The starting design was a 64-residue minibinder, an N-terminal loop followed by two helices, modelled with its second helix lying against the target, a DUF2383 domain-containing protein from Bacillales.

Target sequence: MDNHSVAKELNKFLKGIYMGIHAYEHFIEKLDDEGVRAEFQRMQQEHKHNAALIAERIQNLGAVPADDEGIAGSIQGYISSLFLPDSQDAIVDKTLTGEDYYAIQMSEENVRGDLDPESRRLVETVLDTDRKHVEYLNTLKGRV

Starting design: QNAFSYLTIDELKKLKTTIEKTIKGLEKQIENTDDEDESDIAEMLIRMRQHDLETVLEELKKKQ

Folding the sequences together gives this model.
Amino acid sequence: MDNHSVAKELNKFLKGIYMGIHAYEHFIEKLDDEGVRAEFQRMQQEHKHNAALIAERIQNLGAVPADDEGIAGSIQGYISSLFLPDSQDAIVDKTLTGEDYYAIQMSEENVRGDLDPESRRLVETVLDTDRKHVEYLNTLKGRV
Amino acid sequence: QNAFSYLTIDELKKLKTTIEKTIKGLEKQIENTDDEDESDIAEMLIRMRQHDLETVLEELKKKQ
């Protein structure tokens, strides 16, 4: 895969990270438990850091990184149409879907085998962040 | 158990309709654009919504 094709794949990946950051913002606004809210803030900051790392890699490949997902209206419209509870349990389940299915599983399908070694290592580091978040979120479910 | 497990049959049916309409709107957006970035994002969103739809259908099957 040449640098241009790698940068395109990384930009798709980066836009997925931006969608996650925006979803975390909505969940943080609704969480009442200060400890859980603080952990969600920390996880959001980790996603922001990872977005910066991917953006820098895209620049080093000679391309221009996306600076947002360009779809905030579409995500906001879908979220507004949901009749889902805003309880902590529901937020944890929604966040698990985001981290486990949207971030980890879809990214493994989309970027598999097409990246240079350095970009692949970076993507795997980002996905390891998502896996750690899944571990934490599962501890919240397991406390019942 | 998932985020949709707390919903009633009636709420699940309404959510199913909402998800189906969202997918159709995204498909139309792909057909109406020549912008590859817009098309790629819409496709990503469709896959997310298809996963949500599968989950809703499974919950409906369990409760019906």

At one end of binder helix 2, E36 and D37 formed salt bridges with target K8 and K15. In the middle, M44, L45 and M48 gathered around target M19, and farther along, R49 and D52 hydrogen-bonded to target Y102. The binder's loop reached target L84, D93 and K141.

All structures here, and the binding verdicts drawn from them, were computed rather than measured. Each variant was made from the incumbent, the best design up to that point.

## Variant 1

Swapped into the starting design, Y6F, I41R, M44H and M48F severely impaired predicted binding. The variant could not be placed reliably, so its contacts were unknown. Binder I41 had rested on target K15 and I71, and both methionines on target M19. Arginine beside a lysine and rigid rings in place of flexible chains were plausible liabilities.

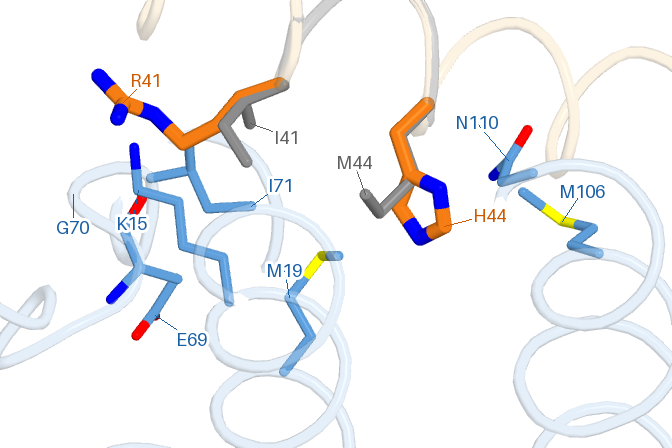
I41R and M44H laid onto the earlier pose near target K15, M19 and I71, with old side chains gray, new ones orange and target residues blue. Each close-up shows one of several predicted models, with close polar atoms joined by dashes; the text follows the consensus of the predictions, so the two can differ.

## Variant 2

Incorporating Q1Y, F4W, I41D and M48V reduced predicted affinity. Binder D41 gained a salt bridge to target K15 but left I71, and the shorter V48 no longer reached target M19. In the loop, both new aromatics found partners, but contacts with target K141 and L84 disappeared. The lost hydrophobic packing may have outweighed the gains.

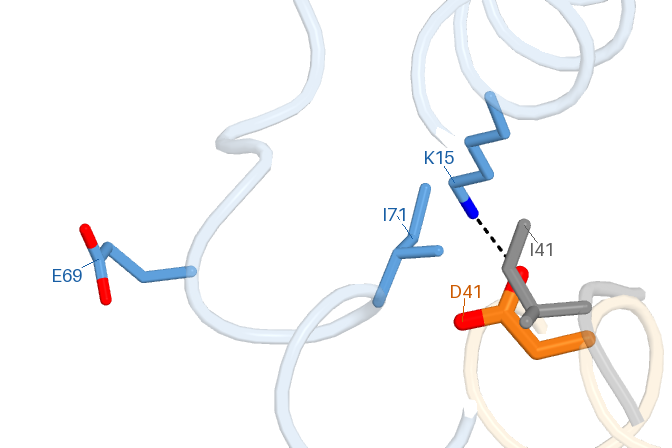
I41D beside target K15, E69 and I71.

## Variant 3

Next came L7I and I41T, and predicted affinity held about level. Binder residue 7 moved from target L84 to P85, while T41 exchanged packing for a hydrogen bond to target K15. Threonine keeps isoleucine's branched shape, which may have eased the trade. The starting design remained the incumbent.

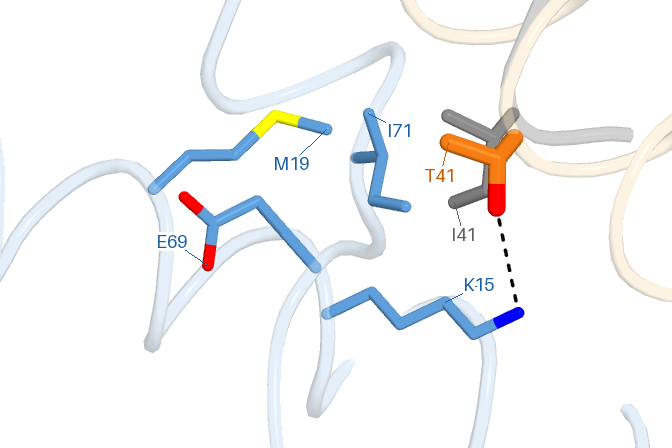
I41T beside target K15, M19 and I71.

## Variant 4

Introduced into the incumbent, Q1S and I41V boosted predicted binding, and both were carried forward. Binder S1 kept the hydrogen bond to target K141, a backbone interaction that did not need glutamine. Binder V41 stayed on target K15 but left I71. These contacts did not explain the gain.

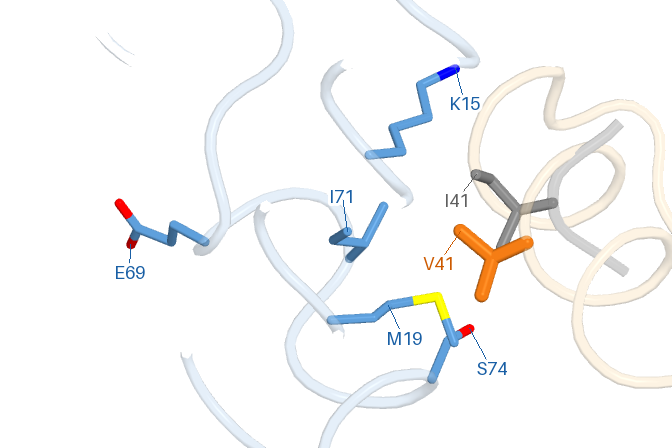
I41V beside target K15, I71 and S74.

## Variant 5

Incorporating R47Y and M48I lowered computed affinity. Binder Y47 hydrogen-bonded to target E109 instead of N110 and added packing on Y101. Binder I48 kept target Y102 but lost M19 and M106. Isoleucine is hydrophobic too, but it branches near the backbone and probably could not match methionine's reach.

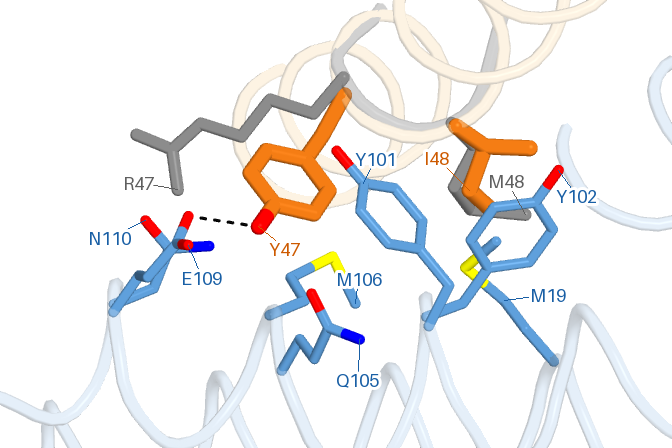
R47Y and M48I among target M19, Y101, Y102, M106 and E109.

## Variant 6

With F4Y and R49Y, predicted affinity improved, and this variant became the incumbent. Binder Y49 still lay against target Y78 but hydrogen-bonded to S81 instead of Y102. Binder Y4 only grazed the target, while I19 on helix 1 met target L82. A ring with a hydroxyl plausibly suited this partly hydrophobic, partly polar patch, though neither mutation was tested alone.

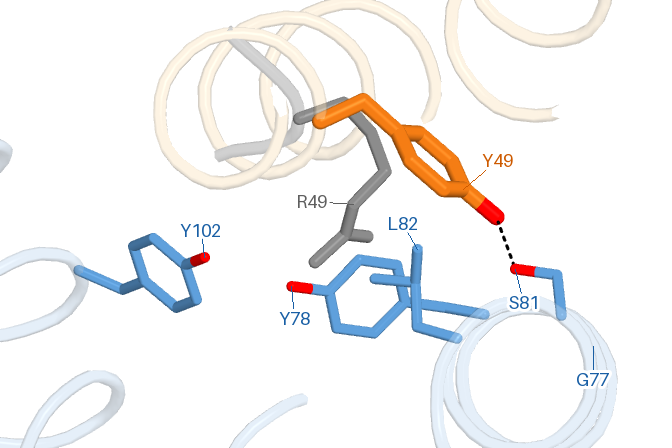
R49Y among target Y78, S81, L82 and Y102.

## Variant 7

Swapped into the incumbent, G25S, M44Q, Y49Q and Q50K greatly weakened modelled binding, and the binder shifted. Its Q44 lost target M19, and its Q49 left target Y78 and S81 for Q76. Binder S25 and K50 made no lasting contact. Putting polar amides at two packing positions was the likelier cause.

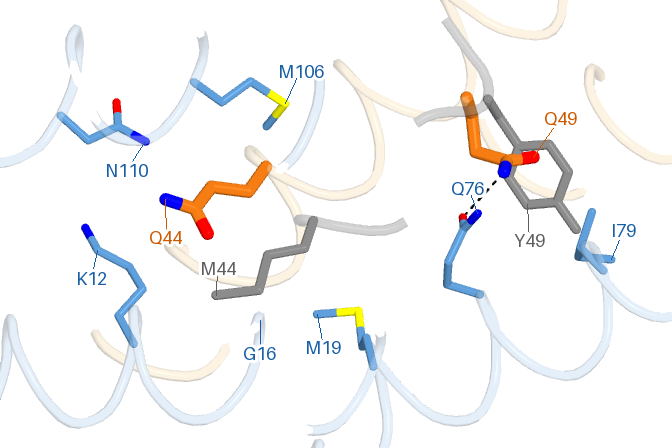
M44Q and Y49Q with target K12, M19, Q76 and M106.

## Variant 8

Incorporating Y49V and H51M sharply reduced predicted affinity. Binder V49 merely brushed target S81, without tyrosine's hold on Y78, and binder M51 lost histidine's packing against target Y101 and Y102. The binder changed position, suggesting that one or both rings had helped seat this end of helix 2.

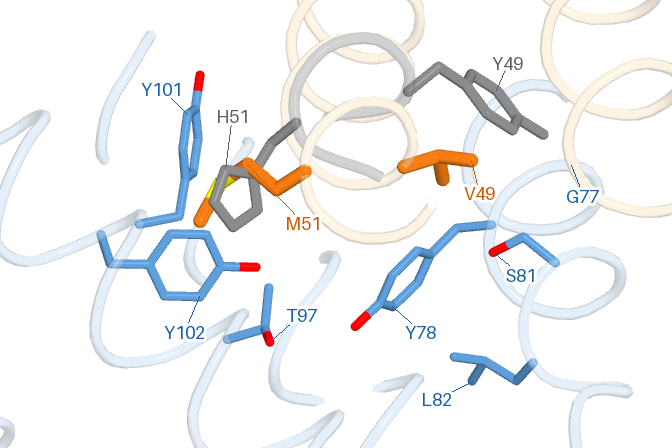
Y49V and H51M with target Y78, S81, Y101 and Y102.

## Variant 9

Next were N2Q, A3K, M48I and Y49F, and predicted affinity worsened greatly. In an altered pose, binder I48 touched target Y101 instead of M19, Y78 and Y102. Binder F49, lacking a hydroxyl, lost the bond to target S81 and moved from Y78 to L82. Binder Q2 stayed peripheral, and a new bond from K3 to target T97 apparently could not compensate.

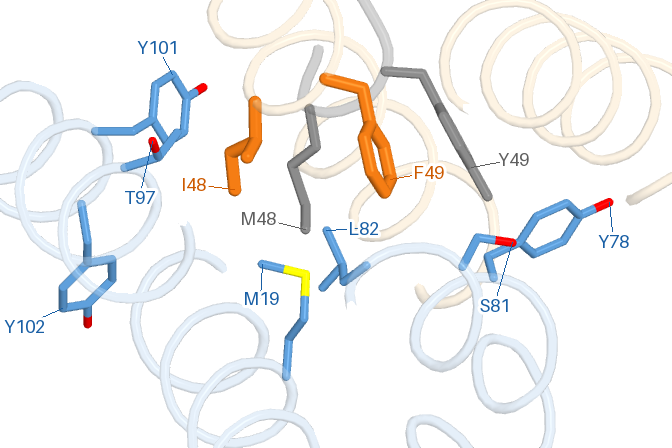
M48I and Y49F with target M19, Y78, L82 and Y101.

## Variant 10

Placed in the incumbent, L15M, E36T, D40W and R47L badly impaired predicted binding. The salt bridges from binder E36 and D40 to target K8 and K15 vanished, as did the bond from R47 to target N110. Binder W40 packed broadly and M15 found target F83 and L84, but the pose moved and binder M48 left target M19. A bulky residue can collect contacts without improving the interface.

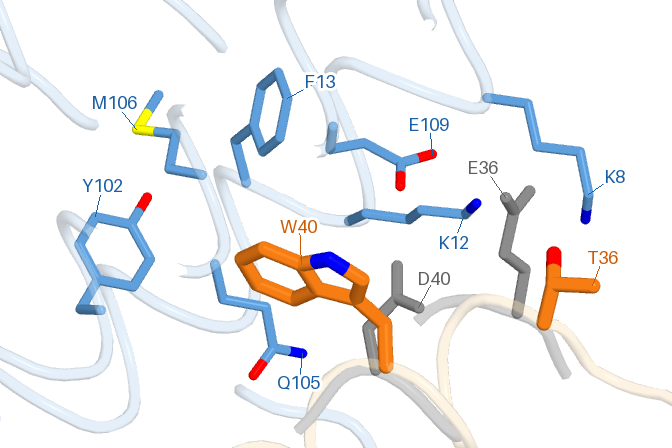
D40W and E36T near target K8, K12, F13 and E109, with the old binder laid onto the new pose.

## Variant 11

Incorporating L15I and T18I reduced expected affinity. On binder helix 1, residue 15 moved from target L82 to F83, and I18 only skimmed target S81, as threonine had. Binder I19 also lost target L82, so poorer coverage of that leucine may have contributed.

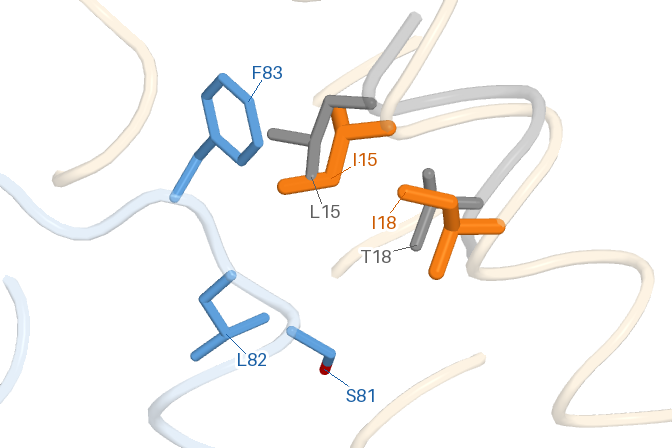
L15I and T18I beside target S81, L82 and F83.

## Variant 12

With G25S, Q29I, Y49H and Q50K, computed affinity fell steeply. Binder H49 kept a hydrogen bond to target S81, S25 and I29 newly met target Y78, and K50 stayed clear of the interface. However, binder M48 lost target Y78, and binder L15 and I19 lost target L82. The new contacts may have displaced more useful ones.

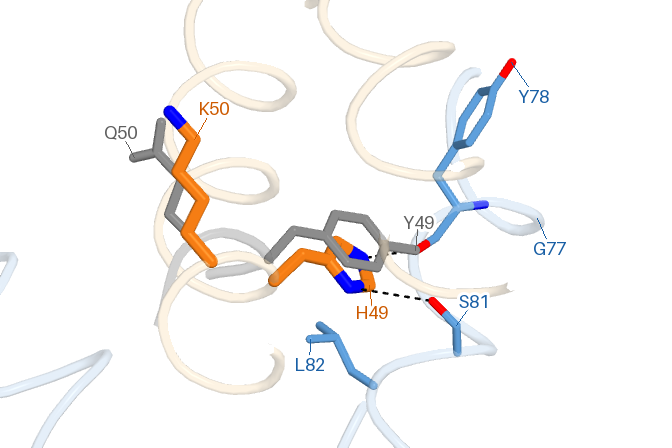
Y49H and Q50K with target Y78, S81 and L82.

## Variant 13

Swapped into the incumbent, L15A, T18S, T22Q and G25E strengthened predicted binding, and all four were carried forward. Binder S18 hydrogen-bonded to the backbone of target S81 and lay against F83, while binder Q22 reached target S81. Binder A15 made only glancing contact and E25 had no steady partner.

In the binder's loop, Y4 now bonded to the backbone of target L82, and S1 to target D93, although Y49 on helix 2 lost its bond to target S81. Smaller side chains at 15 and 18 may have let helix 1 settle closer, but no single mutation could be credited.

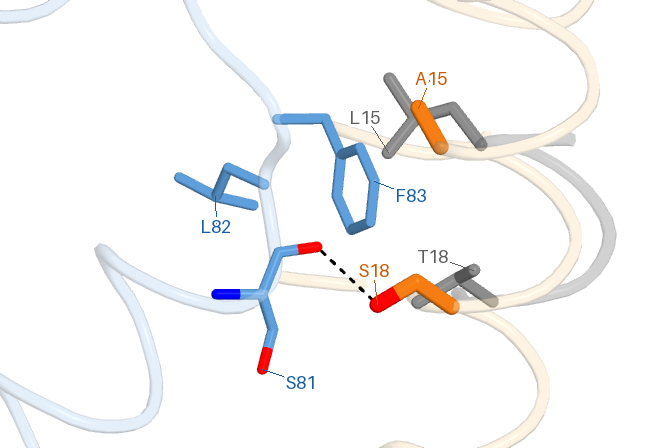
L15A and T18S beside target S81, L82 and F83.

## Variant 14

Incorporating S18N and Y49R lowered predicted affinity. Binder N18 lost the bond to the backbone of target S81. Arginine at binder position 49 kept target Y78 but gave up S81 and L82, and brought a positive charge close to target K94. Both repulsion and lost packing could have mattered.

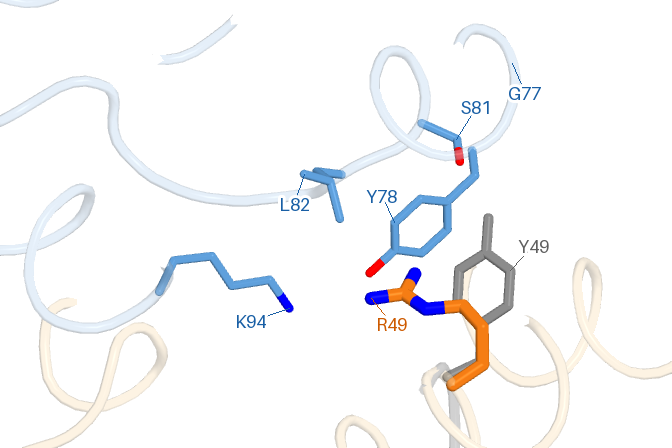
Y49R among target Y78, S81, L82 and K94.

## Variant 15

Then came L45M and H51S, and modelled affinity dropped sharply. Binder M45 retained target M19 and Y78 and added G73, whereas S51 kept target Y101 but lost Y102. Distant contacts also went, including binder K14 with target F83. As in variant 8, removing histidine was a reasonable suspect, though L45M could not be cleared.

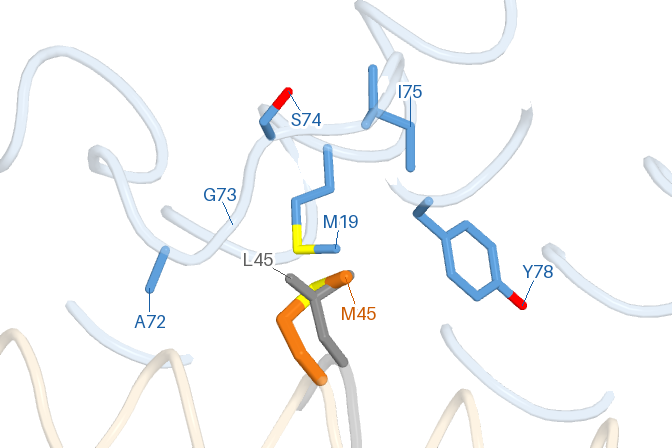
L45M among target M19, G73 and Y78.

## Variant 16

Introduced into the incumbent, S18N, E38K, Y49Q and K62E impaired predicted binding. This time binder N18 preserved serine's contacts, and neither charge reversal engaged the target. Binder Q49 held target Y78 but lost S81 and L82, and binder Y4, I19 and D52 also lost contacts with that leucine. This pointed tentatively to the missing tyrosine.

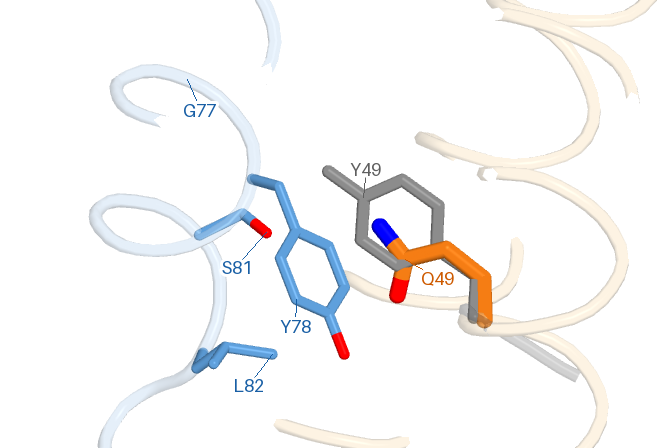
Y49Q beside target Y78, S81 and L82.

## Variant 17

Incorporating Y4F, Y6R, K14E and Q22E left predicted affinity about the same, and the incumbent stayed. Binder F4 lost its bond to the backbone of target L82 but still packed there, while R6 formed a salt bridge with target D93. Binder E14 left target F83, and E22 remained on target S81. Gains and losses may have cancelled.

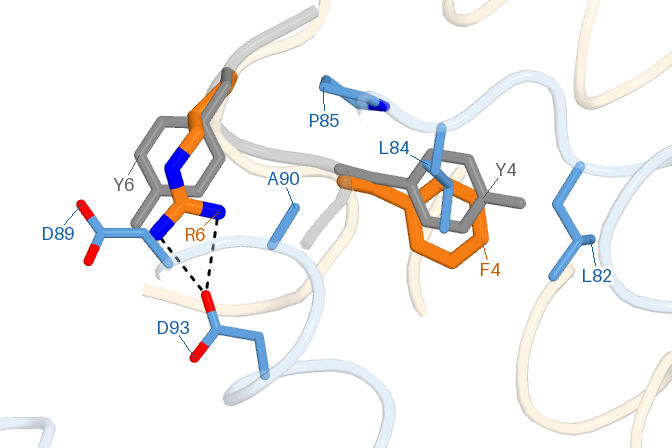
Y6R and Y4F with target L82, L84, D89 and D93.

## Variant 18

With N2L, A3S, Q22N and M48G, predicted affinity was far worse, and no trustworthy pose emerged. Binder M48 had spanned target M19, Y78 and Y102. Glycine offers no side chain and tends to destabilize helices, making it the likeliest culprit, although binder A3 and Q22 had also touched the target.

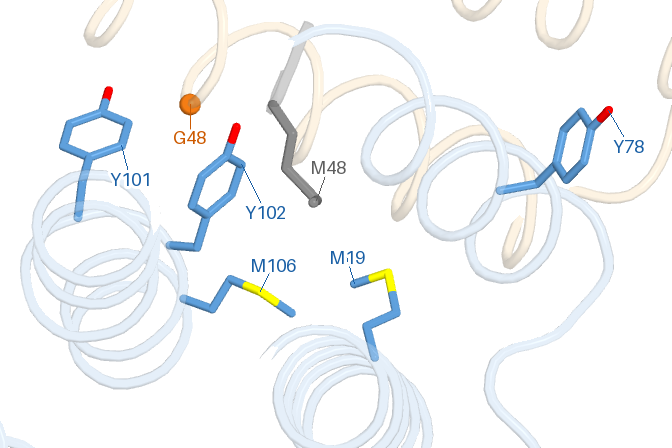
M48G with target M19, Y78 and Y102.

## Variant 19

Swapped into the incumbent, A3M and V41Q severely weakened predicted binding. The larger binder M3 reached target D93 and T97, but S1 lost its bond to target D93 and Y6 came off target D89 and A90. Binder Q41 traded packing on target I71 for a hydrogen bond to S74. Loop crowding, the lost hydrophobic contact or both may have been responsible.

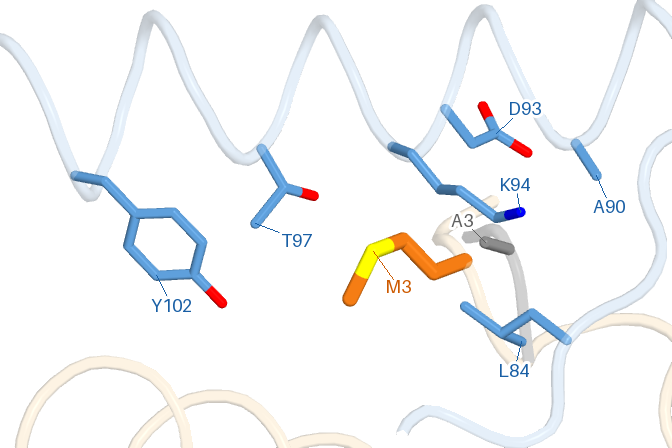
A3M among target L84, A90, D93, K94 and T97.

## What the predictions favored

Variant 13 was the best design overall, with a confidently modelled interface and far better predicted binding than the start. It carried Q1S, F4Y, L15A, T18S, T22Q, G25E, I41V and R49Y.

Final design: SNAYSYLTIDELKKAKTSIEKQIKELEKQIENTDDEDESDVAEMLIRMYQHDLETVLEELKKKQ

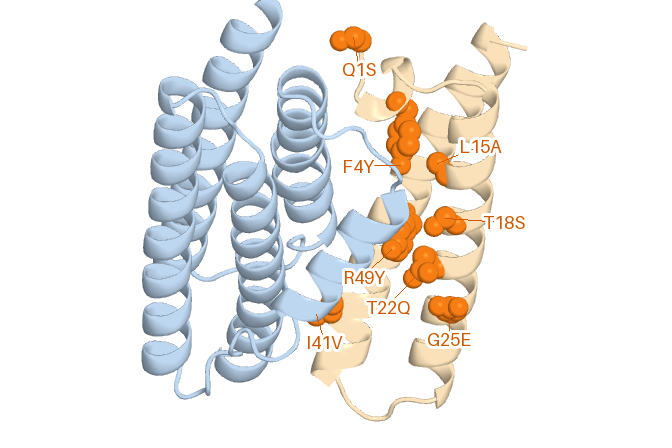
The final complex, with the target pale blue, the binder pale orange and side chains that differ from the start as orange spheres.

Because mutations always came in groups, each positional preference was an inference. Above all, the predictions favored a hydrophobic center on binder helix 2, with M44, L45 and M48 around target M19, and the long, flexible M48 also reaching target Y78 and Y102. Next to these, they favored tyrosine at 49 against target Y78, S81 and L82, and histidine at 51 against target Y101 and Y102.

Complementary charges framed that center. Binder E36, D37 and D40 paired with target K8 and K15, binder R47 with target E109, and binder D52 with target K94. A compact, branched side chain suited binder position 41. On helix 1, the favored combination was a small residue at 15, serine at 18 to bond with the target backbone, and I19 against target L82. The binder's loop did best with S1 and A3 and tolerated some change at 4, 6 and 7.

The predictions disfavored every variant that replaced binder M44, R47, M48, Y49 or H51, enlarged A3, or put a charged or long polar residue at 41. New contacts elsewhere did not make up for disturbing the central packing.